The starting design was a 64-residue minibinder set against a FAS1-like dehydratase domain-containing protein from Actinomycetes. Its third strand paired with an edge strand of the target, and its first helix lay across the neighbouring helices and loops.

Target sequence: MVAPDLVGRKFLGTQTQRVNQSVLAAFTTSIGENPDTQISQLPTFPICFTLNEAERIAPELGLDWSRVVHGDQRFIHHRFLKIDEEVRADSEIEAVKSMAGNEILTLRSDLFVGDELVTSTWSTLVFRGQQ

Starting binder sequence: LSRAYAPINRGLAAGEETIEAEDVVVDVDGRRWLEIAHVRQYRDPDSSPDIIVIDIHFEYIPLN

Backbone model:
Amino acid sequence: MVAPDLVGRKFLGTQTQRVNQSVLAAFTTSIGENPDTQISQLPTFPICFTLNEAERIAPELGLDWSRVVHGDQRFIHHRFLKIDEEVRADSEIEAVKSMAGNEILTLRSDLFVGDELVTSTWSTLVFRGQQ
Amino acid sequence: LSRAYAPINRGLAAGEETIEAEDVVVDVDGRRWLEIAHVRQYRDPDSSPDIIVIDIHFEYIPLN
Repeated sequence: MVAPDLVGRKFLGTQTQRVNQSVLAAFTTSIGENPDTQISQLPTFPICFTLNEAERIAPELGLDWSRVVHGDQRFIHHRFLKIDEEVRADSEIEAVKSMAGNEILTLRSDLFVGDELVTSTWSTLVFRGQQ
Repeated sequence: LSRAYAPINRGLAAGEETIEAEDVVVDVDGRRWLEIAHVRQYRDPDSSPDIIVIDIHFEYIPLN
């Protein structure tokens, strides 16, 4: 059970990740799309940079990543990322909830290129309890 | 994660909305589930700047 006093905890990015062709190609392959597909055609592409944040944060909260399923996802794009940009993610625990033996985490991640906010994301992740 | 991230944005017109569903069989706790991702894409014609919103809701249906 995750303690509710974790709401508002921030995990500020200390490293950038470069948007390179290999990251894009791996993403397009994983979702069954043509590797020539442009980022502007792939509105979910930012998940590549925010999912690692959730996986890194989960054990700090006592959550077992092997038991996760995705509940909901929201992206708000002010623009799309471009090849060769350096992306930093700043994350915050927006909500933690226990329901029917499951732990439900909402993690907000804001993606920056320099000081520019490019995309905000919200991942609602359900960590299933033993049943 | 699932191929629920497959939806393609082919350029939304101002005020345009698309709604799609994608499904895949996943193994969760040694059981088979149909994972259905309901994807909504929306471009607000009145926002400044032009904001594109993507909402995905995941549904799980047991397969036995």

Binder Ile52, Ile54, Ile56 and Phe58 made backbone hydrogen bonds with target His77, Phe75, Gln73 and Gly71, respectively. On the binder's helix, Tyr5 rested against target Phe27, Thr44 and Ile47, while binder Asp29, in a loop, formed salt bridges with target Arg67 and Arg128. All structures and effects on binding described here came from computation, not experiment.

The first variant combined N9T and I54Q. Binder Asn9 had hydrogen-bonded to the backbone of target Ser40 and Gln41 and touched Pro43, while Ile54 lay against target Pro43 and Phe75. The pair scored below the starting design, which remained the parent sequence. Gln54 preserved the old contacts but Thr9 made no lasting ones, suggesting that the helix had lost an anchor.

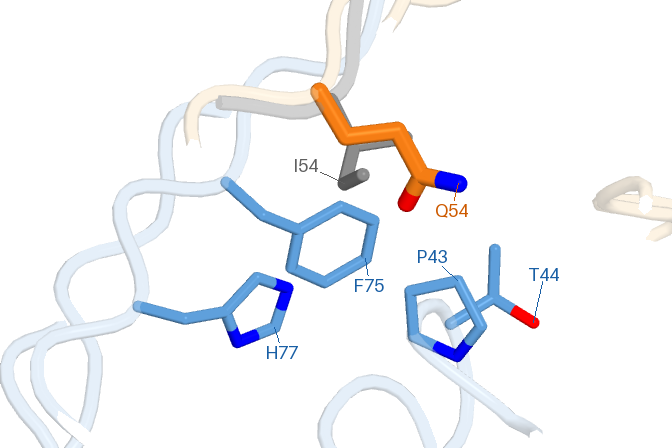
I54Q beside target Pro43, Thr44, Phe75 and His77, with the old side chain gray, the new one orange and target residues blue. Here and below, any dashes link polar atoms that lie close in one sampled model; the description keeps to bonds found in a majority of the models.

Q41M changed the binder's own Gln41, a second-strand residue that only grazed target Pro43. The swap was predicted to stabilize the complex and entered the parent sequence. Met41 had no steady target contact, so the benefit was probably indirect. Along the helix, binder Arg3 and Tyr5 now packed against target Ile31, and Ala6 against Glu33, although Tyr5 gave up its hydrogen bonds to the target.

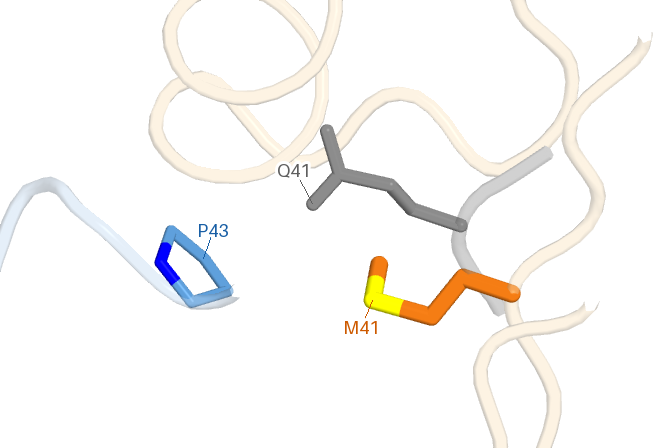
Q41M near target Pro43.

L1Y and R3T altered the binder's N-terminal end, where Leu1 touched target Phe27, Ile31 and Leu51, and Arg3 leaned on Ile31. This variant was expected to be a much weaker binder. Tyr1 met target Phe27, Ile47 and Cys48, Thr3 still reached Ile31, and binder Tyr42 lost a hydrogen bond to target Arg74. A large ring with a polar tip may fit this greasy patch poorly, though neither swap was tested alone.

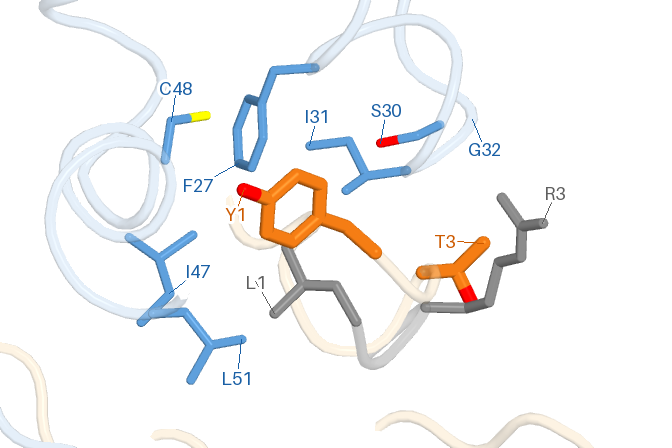
L1Y and R3T among target Phe27, Ile31, Ile47, Cys48 and Leu51.

Next came S2I with R31Y. Binder Ser2 had brushed target Ile31, and binder Arg31, on the second strand, sat near the like charge of target Arg128. The variant scored below the parent sequence. Neither new side chain held on to the target, and binder Arg3, Ala6 and Ala13 lost their packing, which perhaps outweighed any relief from charge repulsion.

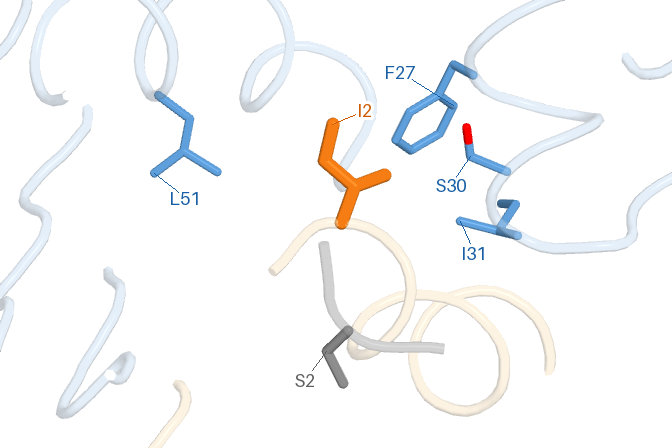
S2I near target Phe27, Ser30, Ile31 and Leu51, with the old binder overlaid on the new pose.

I51H replaced a binder loop residue that lay against target His78. Predicted binding was essentially unchanged, and the swap was not kept. His51 retained the contact and added a hydrogen bond, which may have been worth little more than the bonds to water it displaced.

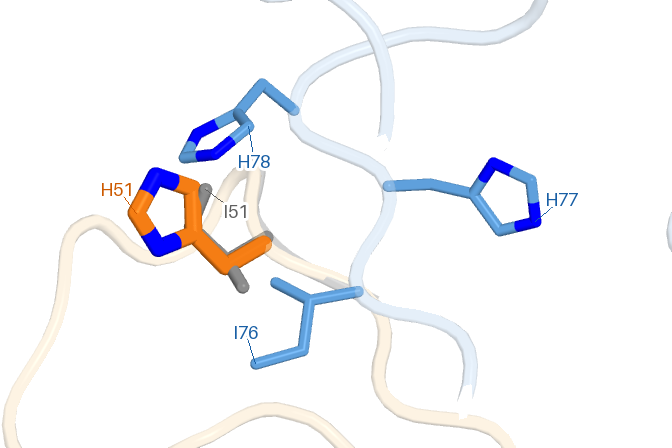
I51H beside target Ile76, His77 and His78.

On the binder's third strand, Y60L removed a tyrosine that touched target Val69 and hydrogen-bonded to the His70 backbone. The variant scored about level with the parent sequence, so Tyr60 stayed. Leu60 kept only the Val69 contact, implying that the hydrogen bond was dispensable.

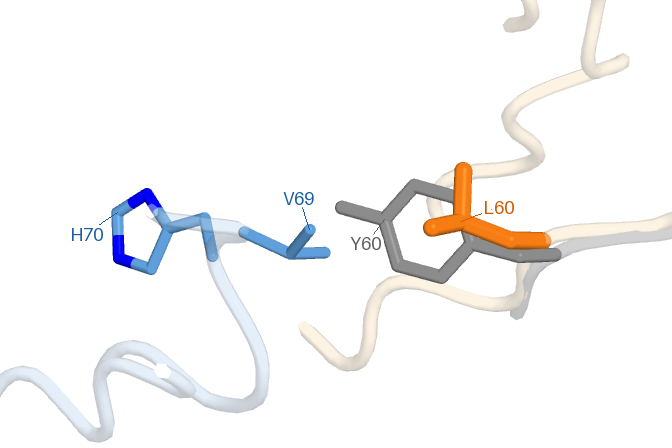
Y60L beside target Val69 and His70.

Y5F and P7A both fell in the binder's helix. Tyr5 had been resting on target Ile31 and Thr44, whereas Pro7 had no regular partner on the target. Together the swaps were predicted to stabilize the complex, and both were carried forward. Phe5 held those contacts and also reached target Ile47. Dropping the hydroxyl plausibly suited this largely nonpolar surface, and alanine generally favors a helix more than proline does, so either swap could have contributed.

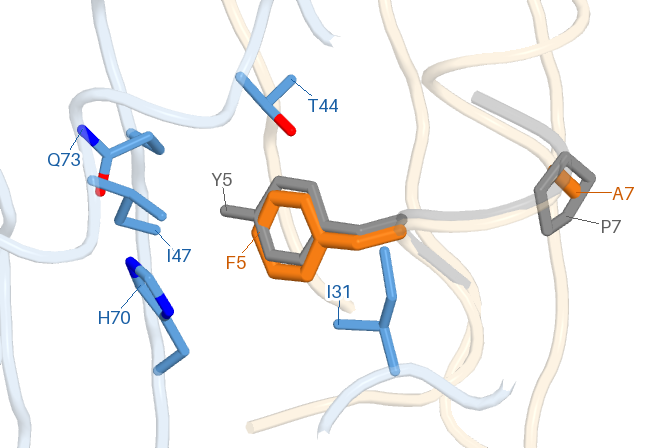
Y5F and P7A with target Ile31, Thr44, Ile47, His70 and Gln73.

N9G was paired with R10H. Binder Asn9 by now nestled against target Leu42, Pro43 and Thr44, hydrogen-bonding to both the backbone and side chain of Thr44, and Arg10 formed a salt bridge with target Glu33. The variant scored far below the parent sequence. Gly9 and His10 merely skimmed the target. The loss of both polar anchors was the likely cause, perhaps compounded by glycine's tendency to loosen helices.

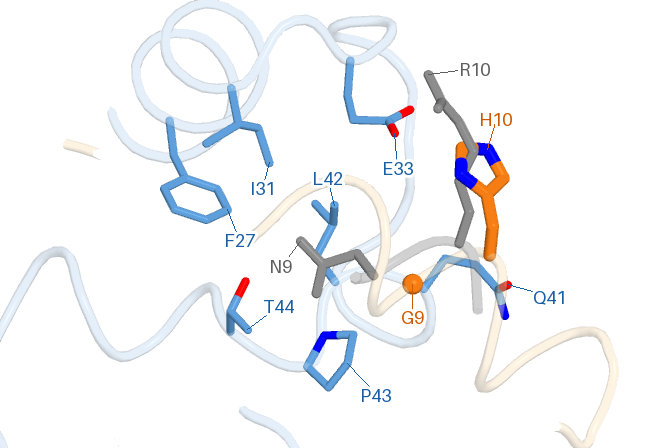
N9G and R10H near target Glu33, Gln41, Leu42, Pro43 and Thr44.

R3H and I8V changed helix residues that had, respectively, leaned on target Ile31 and lightly touched Thr44. A weaker binder was the predicted result. His3 contacted target Ile31 and Gly32, Val8 remained peripheral, and binder Leu1 traded target Ile47 for Ser30 and Leu51. These shifts did not clearly explain the decline.

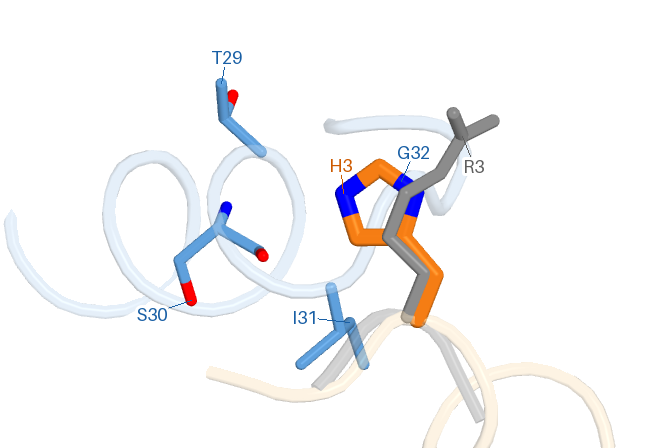
R3H beside target Thr29, Ser30, Ile31 and Gly32.

F5M and N9H replaced the binder ring lying on target Ile31, Thr44 and Ile47 and the asparagine bonded to Thr44. The combination was predicted to destabilize the complex severely. Met5 no longer reached Ile47, and binder Arg3 and Ala13 lost their packing, yet His9 kept the hydrogen bonds and added target Phe27. Those bonds were apparently not enough: the missing phenyl ring, the bulkier histidine or both may have unsettled the helix.

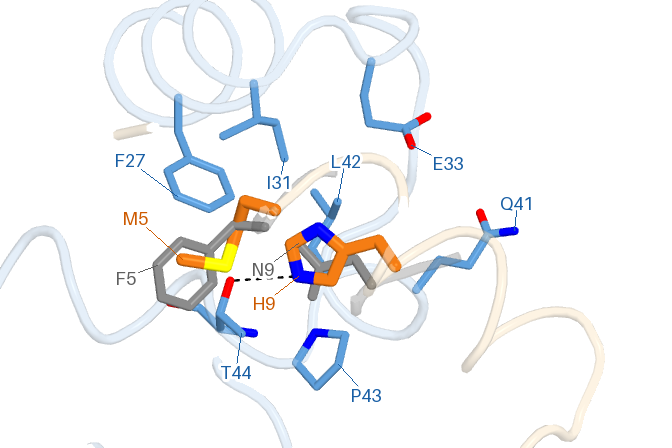
F5M and N9H among target Phe27, Ile31, Leu42, Pro43 and Thr44.

F5Y restored the hydroxyl to that same binder ring, while A6F enlarged a neighbour that touched target Ile31 and Glu33. This variant scored below the parent sequence. Tyr5 lacked the contact with target Ile47, and Phe6 lay against Gly32 and Glu33. That fitted a preference for phenylalanine at position 5, although the extra bulk at position 6 could also have mattered.

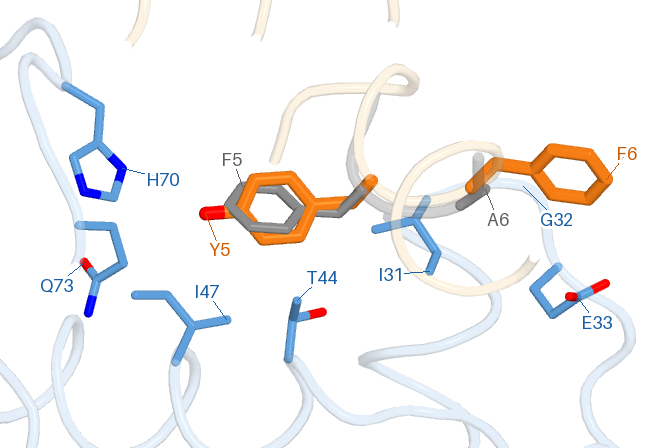
F5Y and A6F with target Ile31, Gly32, Glu33, Thr44 and Ile47.

Further along the helix came I8S and L12I. Binder Ile8 had scarcely reached target Thr44, while Leu12 sat against Pro43. The variant was expected to bind far more weakly. Ser8 only grazed target Gln41 and Pro43, Ile12 had no stable contact, and binder Arg3 and Phe5 both came away from target Ile31. Serine and branched isoleucine are poorer helix formers than the residues they replaced, which may have added to the cost of the lost packing.

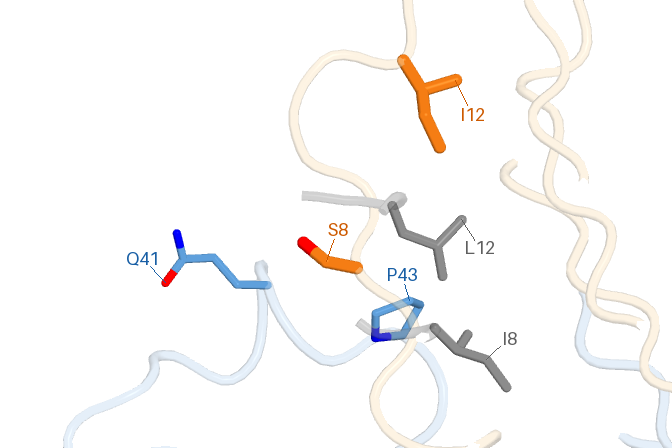
I8S and L12I near target Gln41 and Pro43, with the old binder superimposed on the new pose.

V28A and I51A trimmed two binder loop residues, then in contact with target Arg67 and His78, respectively. The variant scored above the parent sequence and replaced it. Ala28 still touched Arg67. Ala51 made only glancing contacts, but binder Ser48 now packed against and hydrogen-bonded to target His78, and binder Leu1 reached target Leu51. A smaller residue at position 51 may have let its loop settle closer, though the two swaps were not separated.

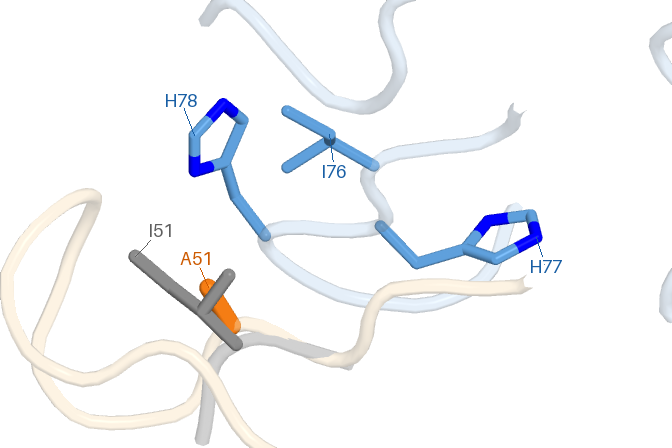
I51A beside target Ile76, His77 and His78.

A28K put a long, positive side chain in place of the binder alanine resting on target Arg67. The swap was predicted to destabilize the complex. Lys28 gained a salt bridge with target Asp64 and a hydrogen bond to Ser66, but it also brought its charge close to Arg67. Repulsion and the cost of pinning down a flexible side chain probably exceeded the gains.

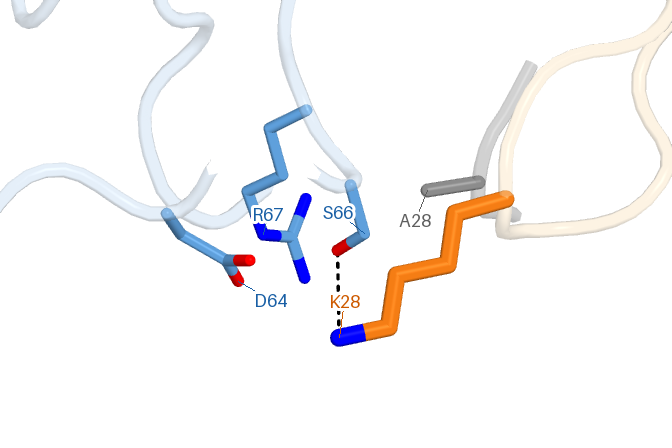
A28K among target Asp64, Ser66 and Arg67.

L1F was combined with F58Y. Binder Leu1 had been tucked among target Phe27, Ile31, Ile47 and Leu51, and Phe58 lay over target His70 and Gly71. The pair scored below the parent sequence. Tyr58 reproduced the old contacts, whereas Phe1 kept only Leu51 and turned toward target Trp65, Val68 and His70. As with tyrosine earlier, a ring seemed a poor substitute for Leu1, though a cost from Tyr58 could not be excluded.

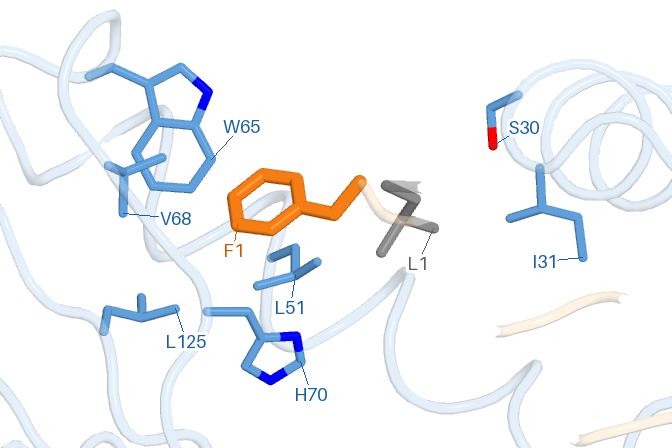
L1F with target Ile31, Leu51, Trp65, Val68 and His70.

N9F, made alone, exchanged the binder asparagine hydrogen-bonded to target Thr44 for a nonpolar ring. The result was expected to be a weaker binder. Phe9 lay against target Gln41, Pro43 and Phe80 and made a backbone hydrogen bond with Gln41. The bonds from position 9 to Thr44 were gone, as was the salt bridge from binder Arg10 to target Glu33. With the other swaps here, this suggested that asparagine's size and polarity both mattered.

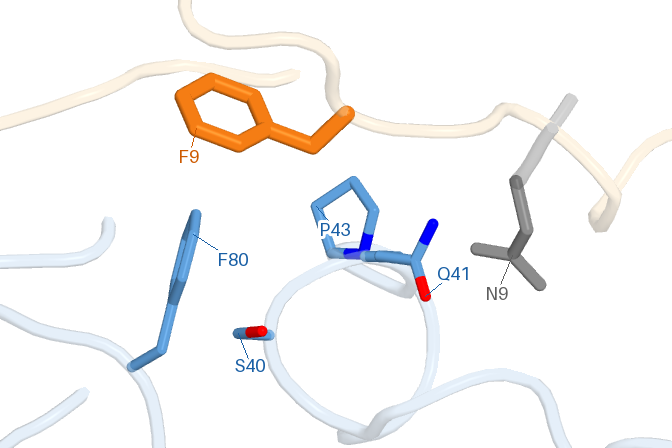
N9F near target Ser40, Gln41, Pro43 and Phe80, with the old binder overlaid on the new pose.

D27Y and I54Y placed tyrosines on the binder's first and third strands. Asp27 had formed a salt bridge with target Arg128, and Ile54 had paired with target Phe75. This variant scored below the parent sequence. Tyr27 touched target Val69, and Tyr54 added Pro43, His77 and Phe80, but the Arg128 bridge disappeared along with that between binder Asp29 and target Arg67. The extra packing apparently did not repay the lost charge pairs.

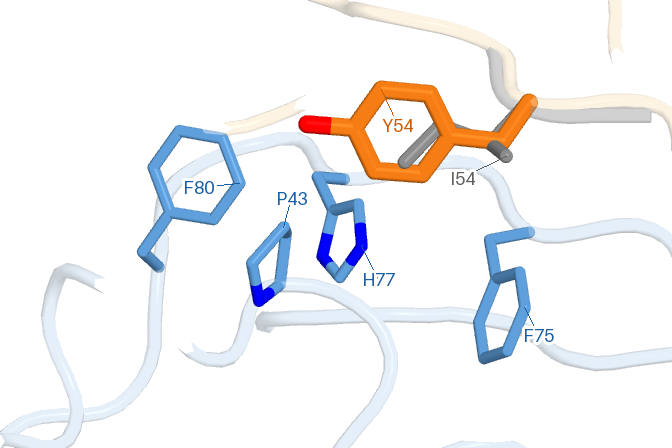
I54Y among target Pro43, Phe75, His77 and Phe80.

S2E introduced a negative charge where binder Ser2 lightly touched target Ile31. The predicted stability of the complex hardly moved, and the parent sequence was retained. Glu2 reached target His70 without forming a salt bridge, a contact that seemed to add little.

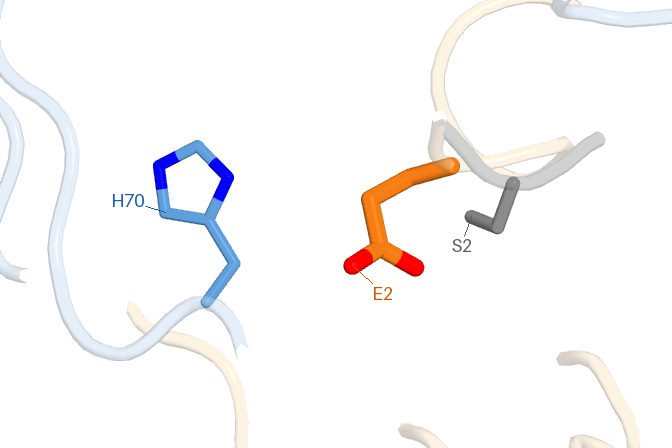
S2E beside target His70.

S2T added a methyl group to the same binder serine at the fringe of target Ile31. It scored about the same as the parent sequence and was not adopted. Thr2 made the same faint contact, consistent with a position at the edge of the interface.

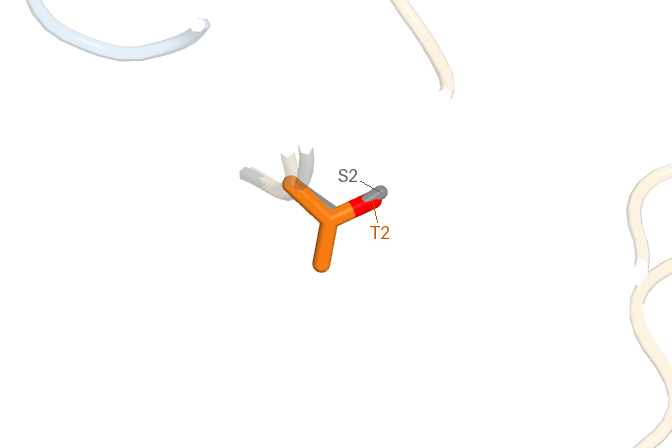
S2T, with no target residue near enough to be drawn.

The best design overall carried Y5F, P7A, V28A, Q41M and I51A. It was expected to be a much stronger binder than the starting design, and its interface was modelled with confidence.

Final binder sequence: LSRAFAAINRGLAAGEETIEAEDVVVDADGRRWLEIAHVRMYRDPDSSPDAIVIDIHFEYIPLN

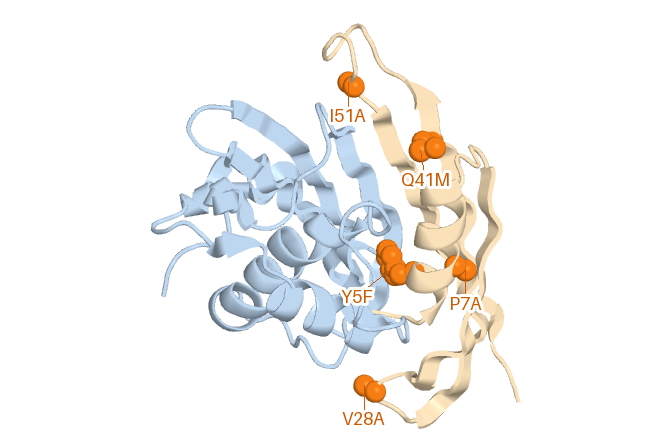
The whole final complex, with the target pale blue, the binder pale orange and side chains that differ from the start shown as orange spheres.

Taken together, the predictions favored a binder that paired its strand with the target's Gly71 to His77 edge, through Ile52, Ile54, Ile56 and Phe58, and seated a helix closely alongside. The target's nonpolar patch of Phe27, Ile31, Ile47 and Leu51 was best served by leucine at binder position 1 and phenylalanine at 5. The favored helix also offered a compact, hydrogen-bonding Asn9 to target Thr44, a positive Arg10 to Glu33 and a nonpolar Leu12 to Pro43. Acidic binder residues at 27 and 29 complemented target Arg128 and Arg67, with alanines at binder positions 7, 28 and 51 and methionine at 41 in apparently supporting roles. Binder position 2 tolerated glutamate or threonine, and position 60 tolerated leucine.

The predictions argued against lysine at binder position 28 and phenylalanine at 9, each tested alone. Less directly, paired swaps cautioned against rings at position 1, other replacements for Asn9, poor helix formers at 8 and 12, and removal of the salt bridges. Added contacts were often not enough to improve predicted binding when the existing anchors were disturbed.